Design review of a nanobody against a bacterial 2OG-Fe(II) oxygenase

A tyrosine in a strand of the target, a bacterial 2OG-Fe(II) oxygenase, marked the site, with a charged helical face beside it. The starting nanobody laid CDR3 along that strand, while CDR1 and CDR2 met the helix. All structures and binding effects here were model predictions, and experiments might show otherwise.

Target: MSITVGLGDDITLAFGVPLLLRAMPEAAEVNPGLARAILAREAQGKGVNKSNSGGWHSEESLMVWPEPEIQTLRGWIDAAIQSICRLPYRQSPQAVDIAYRATGWANVNRHGHYNNLHIHAGSHWAVVYYVAVGKEEPGHPLNGQLELRDPRPAAGHGRLPGFMFGRAITVRPQPGLLVVFPAWLEHWVHPFYGRGERISIAVNIDITRFDVRQPAGGPAPA

Starting nanobody: QVQLVETGGGLVQAGGSLRLSCVASGGTFIILSMGWFRQAPGKERDFVAGIGWALDRTYYQDSVKGRFTISRDNAKNTVYLQMNSLKPEDTAVYYCKARTFNLGPISEGGTVWGRGTLVTVSS

Modelled complex:
Amino acid sequence: MSITVGLGDDITLAFGVPLLLRAMPEAAEVNPGLARAILAREAQGKGVNKSNSGGWHSEESLMVWPEPEIQTLRGWIDAAIQSICRLPYRQSPQAVDIAYRATGWANVNRHGHYNNLHIHAGSHWAVVYYVAVGKEEPGHPLNGQLELRDPRPAAGHGRLPGFMFGRAITVRPQPGLLVVFPAWLEHWVHPFYGRGERISIAVNIDITRFDVRQPAGGPAPA
Amino acid sequence: QVQLVETGGGLVQAGGSLRLSCVASGGTFIILSMGWFRQAPGKERDFVAGIGWALDRTYYQDSVKGRFTISRDNAKNTVYLQMNSLKPEDTAVYYCKARTFNLGPISEGGTVWGRGTLVTVSS
């Protein structure tokens, strides 16, 4: 007697970490205004100190800034949050209705600046949008890249070829790239070495309402 | 507080056309996207079409592609649904939906629904 096991019969993947990576094709039209708004604010104040080492971190009021480019960004973020929240509901995505609070800020990193390993405790989703990436200096692997860490504490003890146990994912910044990941995911930004500015926008998303309509049920006795 | 008001419903013969409008008004708000849903008797509310508000991205349920066209007029805070080649299966109450962002003391994204407009397609 032989036992046949097909992929998808009794083997499944568990504990997935959702990650959204979306290139915004309109970035060239929008990013210059975002950069002007951010750099103007940097010129007027010291910012705040959070995970940044060097660099400038704006006040966390970005999502209420008046510039029209921020209105466009709000729409992009809303669409991305609606998409990632519907991942478990692919068969009935319109049954999902969400509301959220959004808290956003900008980071301006120059030569040698980075962001320490951290999470966004108390939020559901973390959003990163890349406005400007500067010009990278050669000779620095992972220059300015976002690193996302495997959240499983013991995973590094059981590594196997082809499995991502205990490994990290890096995201190379590109102007117009929007990234969404769970706020509990440990991440850091490698030092940027180069000319110009590495400008990013970060947003914490706190889901305040997550309603799922039940689809029309099967027949009930009349 | 934002309100959505649909207009343009009515009775039409199969093969005919209707144009629905939905106007958003009231309060301090930013529209992020708008769209149309419909609910036939005894059925759940189903997606019909959607449109982004800052940039032109449109989305359609497969059964209406090529027959229905969604469009917007940002100056009037209005979304339109042009419904052509109507079939009896299109009979439903059509609801406008908006995703909005409030700029009040707490910055919040959320949903607003209209009251609906009835579309009846006779054979």
């Amino acid at each position: 007697m032989s036992i046949t096991v097909g992929l998808g019969d009794d083997i499944t993947l568990a504990f997935g970490v959702p990650l959204l990576l979306r290139a915004m094709p309109e970035a060239a039209e929008v990013n210059p205004g975002l950069a002007r708004a951010i750099l103007a604010r940097e010129a007027q104040g010291k910012g705040v100190n959070k995970s940044n080492s060097g660099g400038w971190h704006s006040e966390e009021s970005l999502m209420v800034w008046p510039e029209p480019e921020i209105q466009t960004l709000r729409g992009w973020i809303d669409a991305a949050i609606q998409s990632i929240c519907r991942l478990p509901y692919r068969q009935s995505p319109q049954a999902v209705d969400i509301a959220y609070r959004a808290t956003g800020w900008a980071n301006v990193n120059r030569h040698g600046h980075y962001n320490n390993l951290h999470i966004h405790a108390g939020s559901h989703w973390a959003v990163v949008y890349y406005v400007a990436v500067g010009k990278e200096e050669p000779g620095h692997p992972l220059n300015g890249q976002l690193e996302l860490r495997d959240p499983r504490p013991a995973a590094g003890h059981g590594r196997l070829p082809g499995f991502m146990f205990g490994r990290a994912i890096t995201v190379r910044p590109q102007p117009g790239l929007l990234v969404v990941f769970p706020a509990w995911l440990e991440h850091w930004v490698h030092p940027f070495y180069g000319r110009g500015e590495r400008i990013s926008i970060a947003v914490n998303i706190d889901i305040t309402r997550f309603d799922v309509r039940q689809p029309a049920g099967g027949p009930a006795p009349a | 507080q934002v309100q959505l008001v649909e207009t343009g419903g009515g009775l039409v013969q199969a093969g005919g056309s209707l144009r629905l409008s939905c106007v958003a008004s009231g309060g301090t708000f930013i529209i992020l996207s708008m769209g149309w849903f419909r609910q036939a008797p005894g059925k759940e509310r189903d997606f019909v079409a959607g449109i982004g508000w800052a940039l032109d991205r449109t989305y359609y349920q497969d059964s209406v592609k090529g027959r229905f066209t969604i469009s917007r007029d940002n100056a009037k805070n209005t979304v339109y649904l042009q419904m052509n080649s109507l079939k009896p299966e299109d009979t439903a109450v059509y609801y406008c939906k908006a995703r909005t962002f409030n700029l009040g003391p707490i910055s919040e994204g959320g949903t607003v629904w209209g009251r609906g407009t009835l579309v009846t397609v006779s054979s």

Each step edited the incumbent, the best design up to that point.

1. By the model's reckoning, I30T+L32R made a far weaker binder than the start. In CDR1, I30 had rested against target Q71, and L32 against target R74, G75 and D78. The variant could not be placed reliably. Losing two hydrophobic side chains on the helix was a plausible cause.

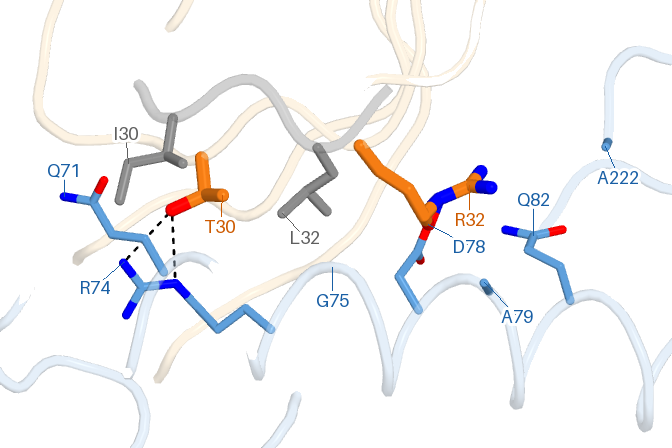
I30T+L32R near target Q71, R74, G75 and D78, with old side chains gray, new ones orange and target residues blue. Only one of the repeated predictions is pictured each time, with dashes for its possible hydrogen bonds; the text follows the consensus of the predictions, so the two can differ.

2. The L32I+T111V variant was predicted to bind far worse, and its pose was uncertain. Isoleucine moved the branch point of a side chain lying on the helix, while valine removed the CDR3 hydroxyl that had hydrogen-bonded to target D97. Either could have been responsible.

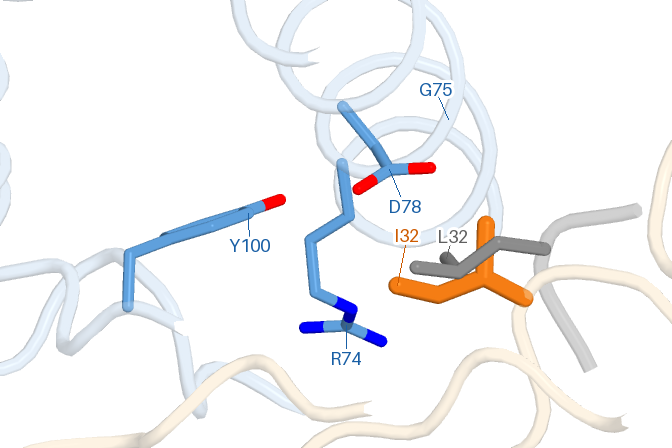
L32I beside target R74, G75, D78 and Y100.

3. For modelled binding, G109A was beneficial, and it was carried forward. This CDR3 residue kept its backbone hydrogen bond with target Y100 and now also packed against that tyrosine. Framework E44 gained a salt bridge to target R213. The added methyl probably filled a small space and steadied the paired backbone.

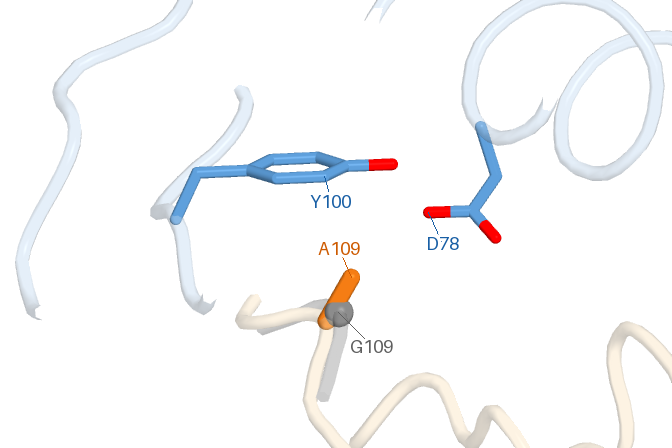
G109A with target D78 and Y100.

4. With G104P+G110P, the computed interaction was severely undermined. In CDR3, G104 had held no lasting contact and G110 had only grazed target I98 and A99, so lost contacts hardly explained the result. No dependable pose emerged, perhaps because proline restricted the loop's backbone.

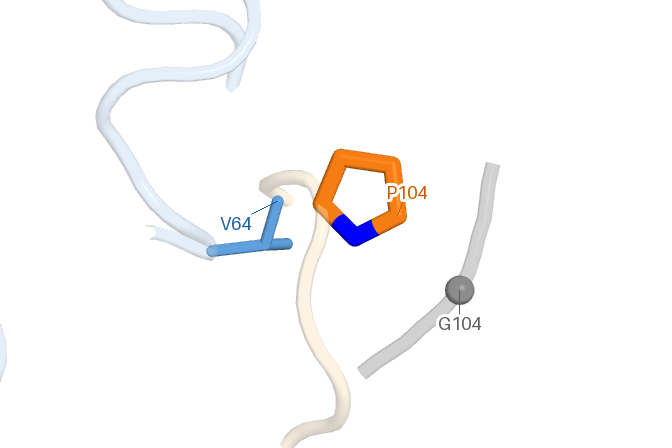
G104P near target V64, overlaid on the incumbent's pose.

5. The model rated L55V+F101P a far weaker binder than the incumbent and could not settle its position. L55 in CDR2 had touched target E26, T72 and W76, and F101 in CDR3 had lain against target M63 and R74. Both replacements were shorter and presumably covered less of these surfaces.

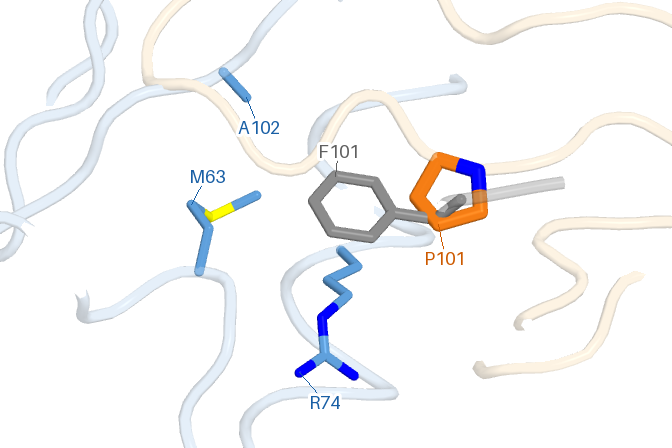
F101P on the incumbent's pose, with target M63, R74 and A102.

6. The R57S variant was expected to bind far worse. R57 in CDR2 had formed a salt bridge with target E26, for which serine had neither the charge nor the reach. This edit alone left the pose uncertain, suggesting that the pair anchored CDR2.

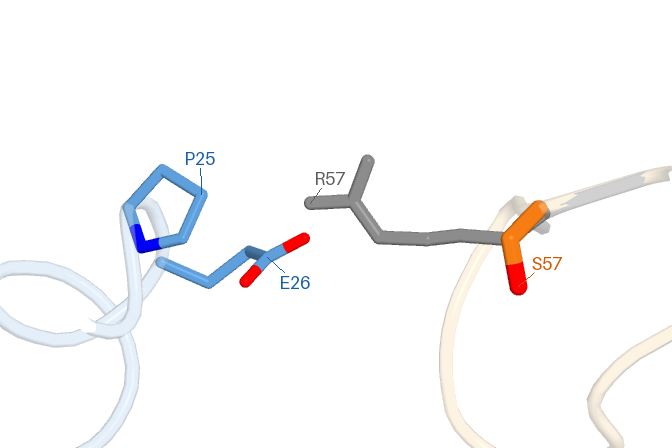
R57S on the incumbent's pose, beside target P25 and E26.

7. As far as predicted binding went, I30V+S107G was beneficial, and both edits were kept. Binder V30 still met target Q71 but no longer R74, and G107 preserved the backbone hydrogen bond to target A102. Binder F101 gained packing on A102, although the links from binder E44 to target R213 and binder E108 to target T208 were lost. Glycine may have let CDR3 settle more closely, but neither edit was tested alone.

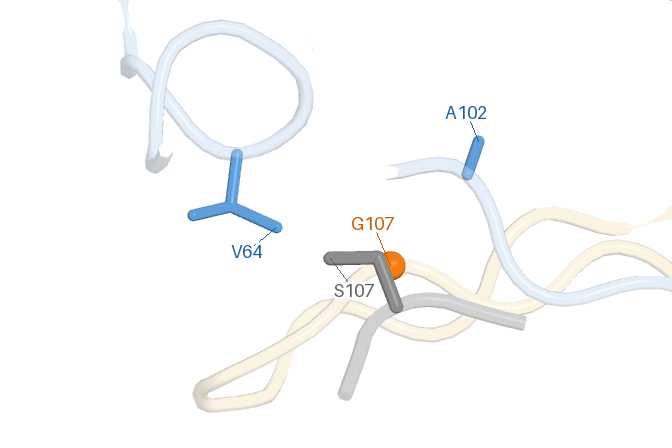
S107G with target V64 and A102.

8. F101Q+G104W greatly undermined the modelled interaction. Binder Q101 hydrogen-bonded to the backbone of target M63 but gave up the ring's packing against M63, R74 and A102. Binder W104 found no stable partner, and I106 shifted from target R101 to V64. The polar bond seemed a poor substitute for aromatic packing, though the tryptophan may also have disturbed the loop.

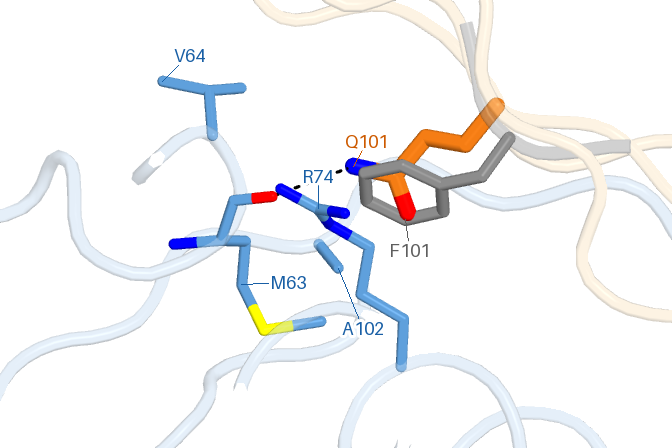
F101Q among target M63, V64, R74 and A102.

9. By the model's estimate, L32D+A109Y made a far weaker binder. Binder D32 put a negative charge near target D78, where leucine had packed. Binder Y109 kept the backbone bond to target Y100 and reached R74, G75 and D78, while binder F37, A54 and L55 each lost contact. Charge repulsion, displacement by the large ring, or both may have outweighed the gains.

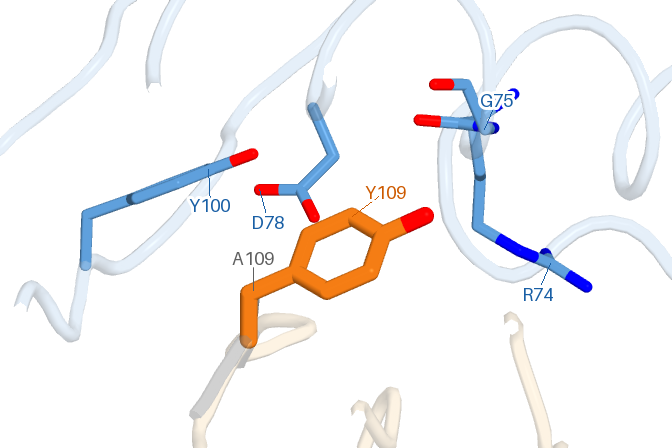
A109Y with target R74, G75, D78 and Y100.

10. The L32R+A54V variant bound far worse in the prediction, with no trustworthy placement. Arginine replaced a leucine that had lain against positively charged target R74, and valine enlarged a CDR2 residue next to target T72. Together with step 1, this cast suspicion on L32R without isolating it.

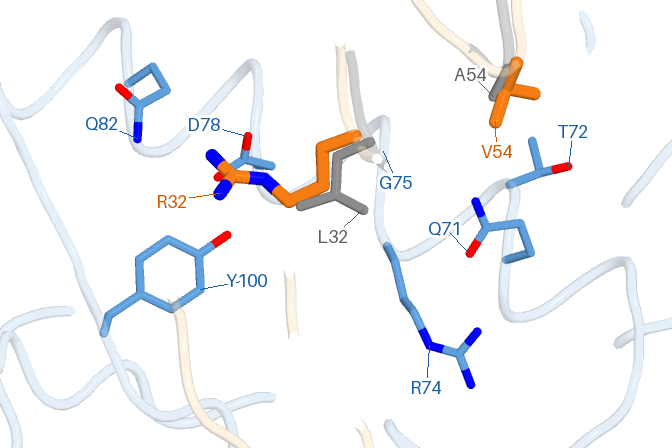
L32R+A54V on the incumbent's pose, near target T72, R74 and D78.

11. For computed binding, L55F+G107D was detrimental. Binder F55 retained target E26 and W76 and added target V30, while binder D107 kept its backbone bond and touched target V64. However, binder F101 came away from target A102, and binder E108 traded packing on target R101 for a hydrogen bond to T208. A side chain at 107 may have unsettled its neighbours.

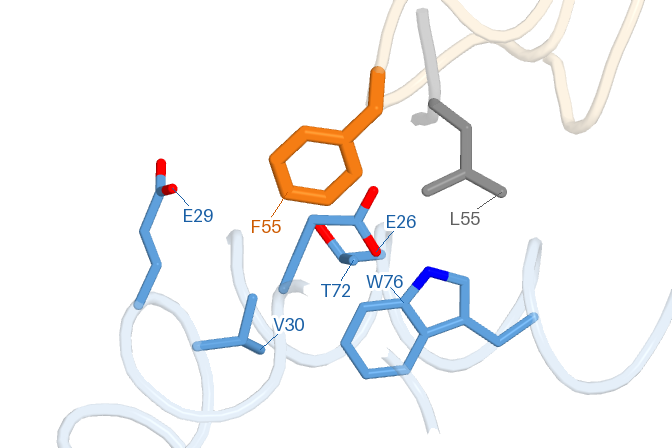
L55F beside target E26, V30 and W76.

12. Owing to L55H+L103Y, the predicted interaction was undermined. Binder H55 only brushed target E26 and W76, where leucine had packed. In CDR3, Y103 stayed on target V64 and added packing and a hydrogen bond with R74, but F101 lost target A102. The looser packing apparently cost more than the new contacts returned.

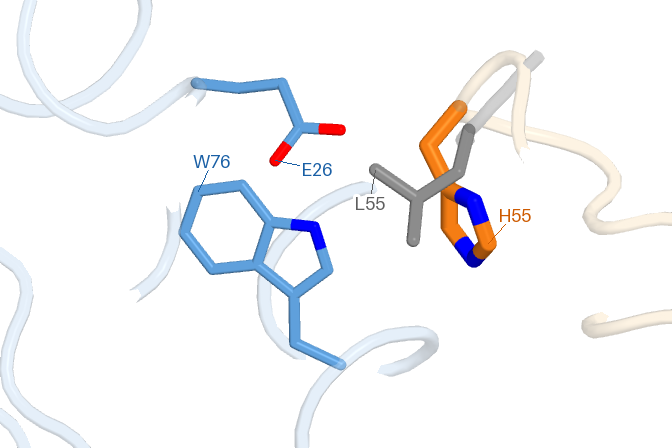
L55H with target E26 and W76.

13. The model judged G107D+A109G a far weaker binder and gave it no firm pose. Both positions had paired with the target's backbone, at A102 and Y100 respectively. Removing the methyl gained in step 3 probably contributed, and the aspartate may have compounded the loss.

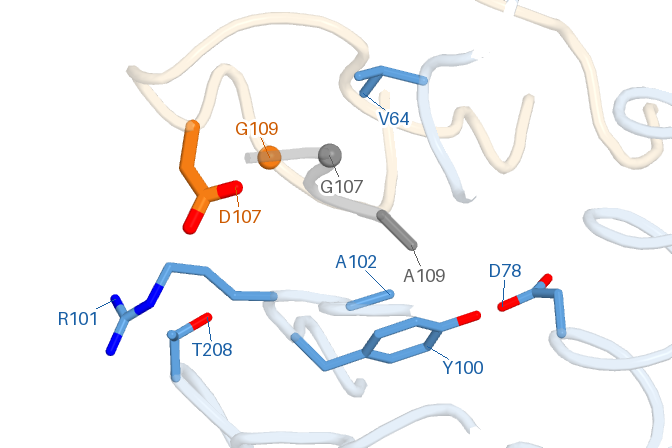
G107D+A109G on the incumbent's pose, along target Y100, R101 and A102.

14. The R99I+F101I variant was computed to bind far worse, and its placement was unresolved. R99 in CDR3 had bridged helix and strand, forming a salt bridge with target D78, lying against Q82 and hydrogen-bonding to the backbone of I98. Isoleucine could make neither polar bond, and the ring of binder F101 went at the same time.

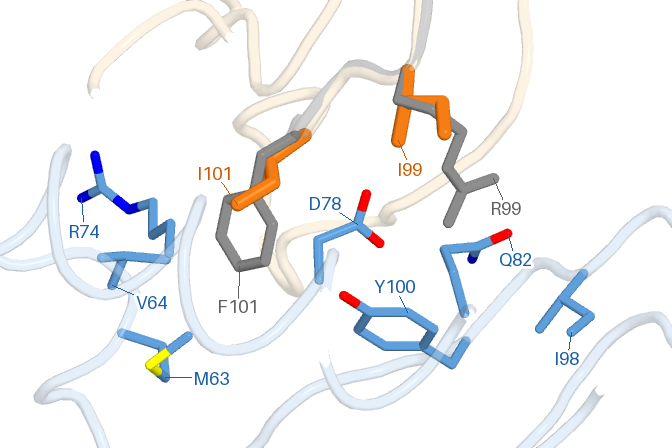
R99I+F101I on the incumbent's pose, with target M63, R74, D78, Q82 and I98.

15. As far as modelled binding went, G107A was detrimental. Alanine kept the backbone bond to target A102 and touched target M63, but binder L55 lost target W76. This single edit suggested that even a methyl here could shift the nanobody's seating.

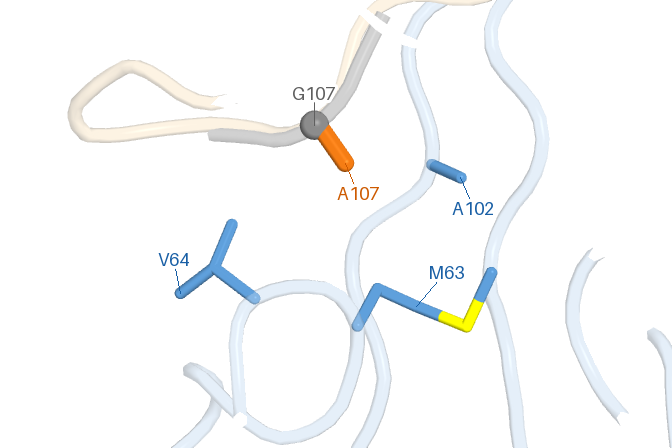
G107A near target M63, V64 and A102.

16. With G52K+G110Y, the predicted interaction was reinforced, and the variant became the incumbent. K52 in CDR2 only skimmed target A79, and binder Y110 met target I98 and A99 as lightly as glycine had. Binder A54 gained packing on target Q71. These small changes did not clearly explain the gain or show which edit produced it.

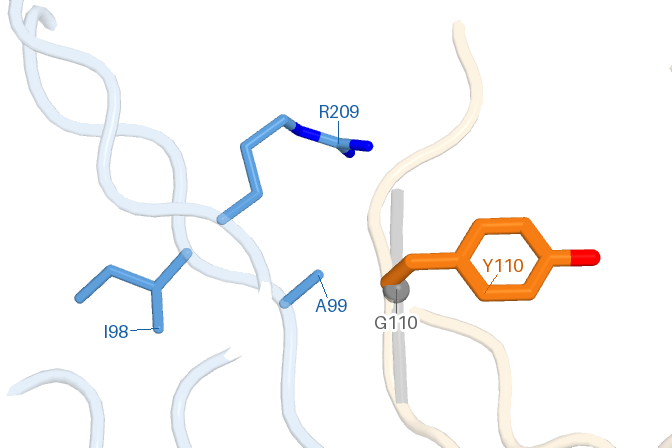
G110Y beside target I98, A99 and R209.

17. By the model's reckoning, V30R+T111H made a weaker binder than the incumbent. Binder R30 stayed on target Q71 but brought positive charge close to R74. Binder H111 lay against target D97 and hydrogen-bonded to R209, giving up threonine's bond to D97. Either the repulsion or that exchange could have accounted for the decline.

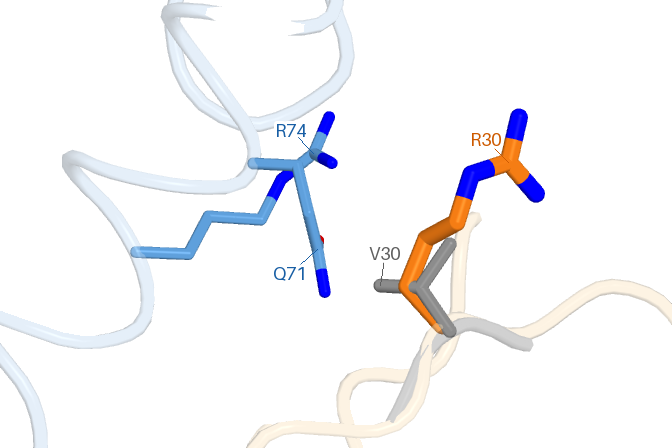
V30R with target Q71 and R74.

The best design came from step 16. It carried I30V+G52K+S107G+G109A+G110Y, had a confidently modelled interface, and was predicted to bind far better than the start.

Final nanobody: QVQLVETGGGLVQAGGSLRLSCVASGGTFVILSMGWFRQAPGKERDFVAGIKWALDRTYYQDSVKGRFTISRDNAKNTVYLQMNSLKPEDTAVYYCKARTFNLGPIGEAYTVWGRGTLVTVSS

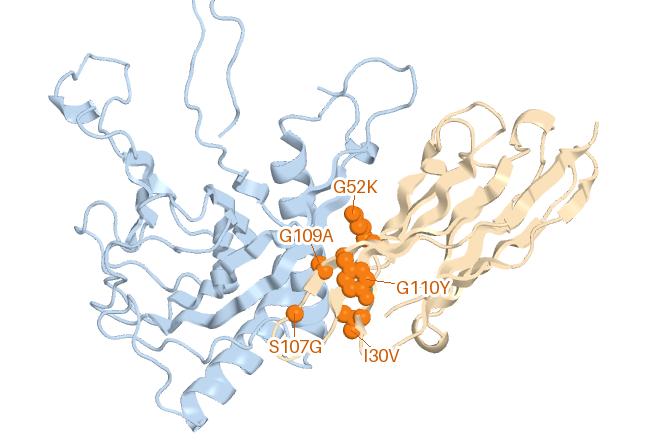
The final complex, with the target pale blue, the nanobody pale orange and side chains that differ from the start as orange spheres.

Overall, the predictions favored a CDR3 paired by its backbone with target Y100 and A102, with alanine at binder position 109 and glycine at 107, and a CDR2 arginine at 57 facing target E26. Single edits supported each of these choices.

On the less certain evidence of paired edits, they favored leucine at binder 32 and 55 and phenylalanine at 101 for packing, arginine at 99 for target D78, threonine at 111 for target D97, and a modest hydrophobic residue at 30. Binder K52 and Y110 were favored as a pair despite little contact. The predictions disfavored variants with charge at binder 30 or 32, prolines at the CDR3 positions tried, or new hydrogen bonds gained at the expense of existing packing.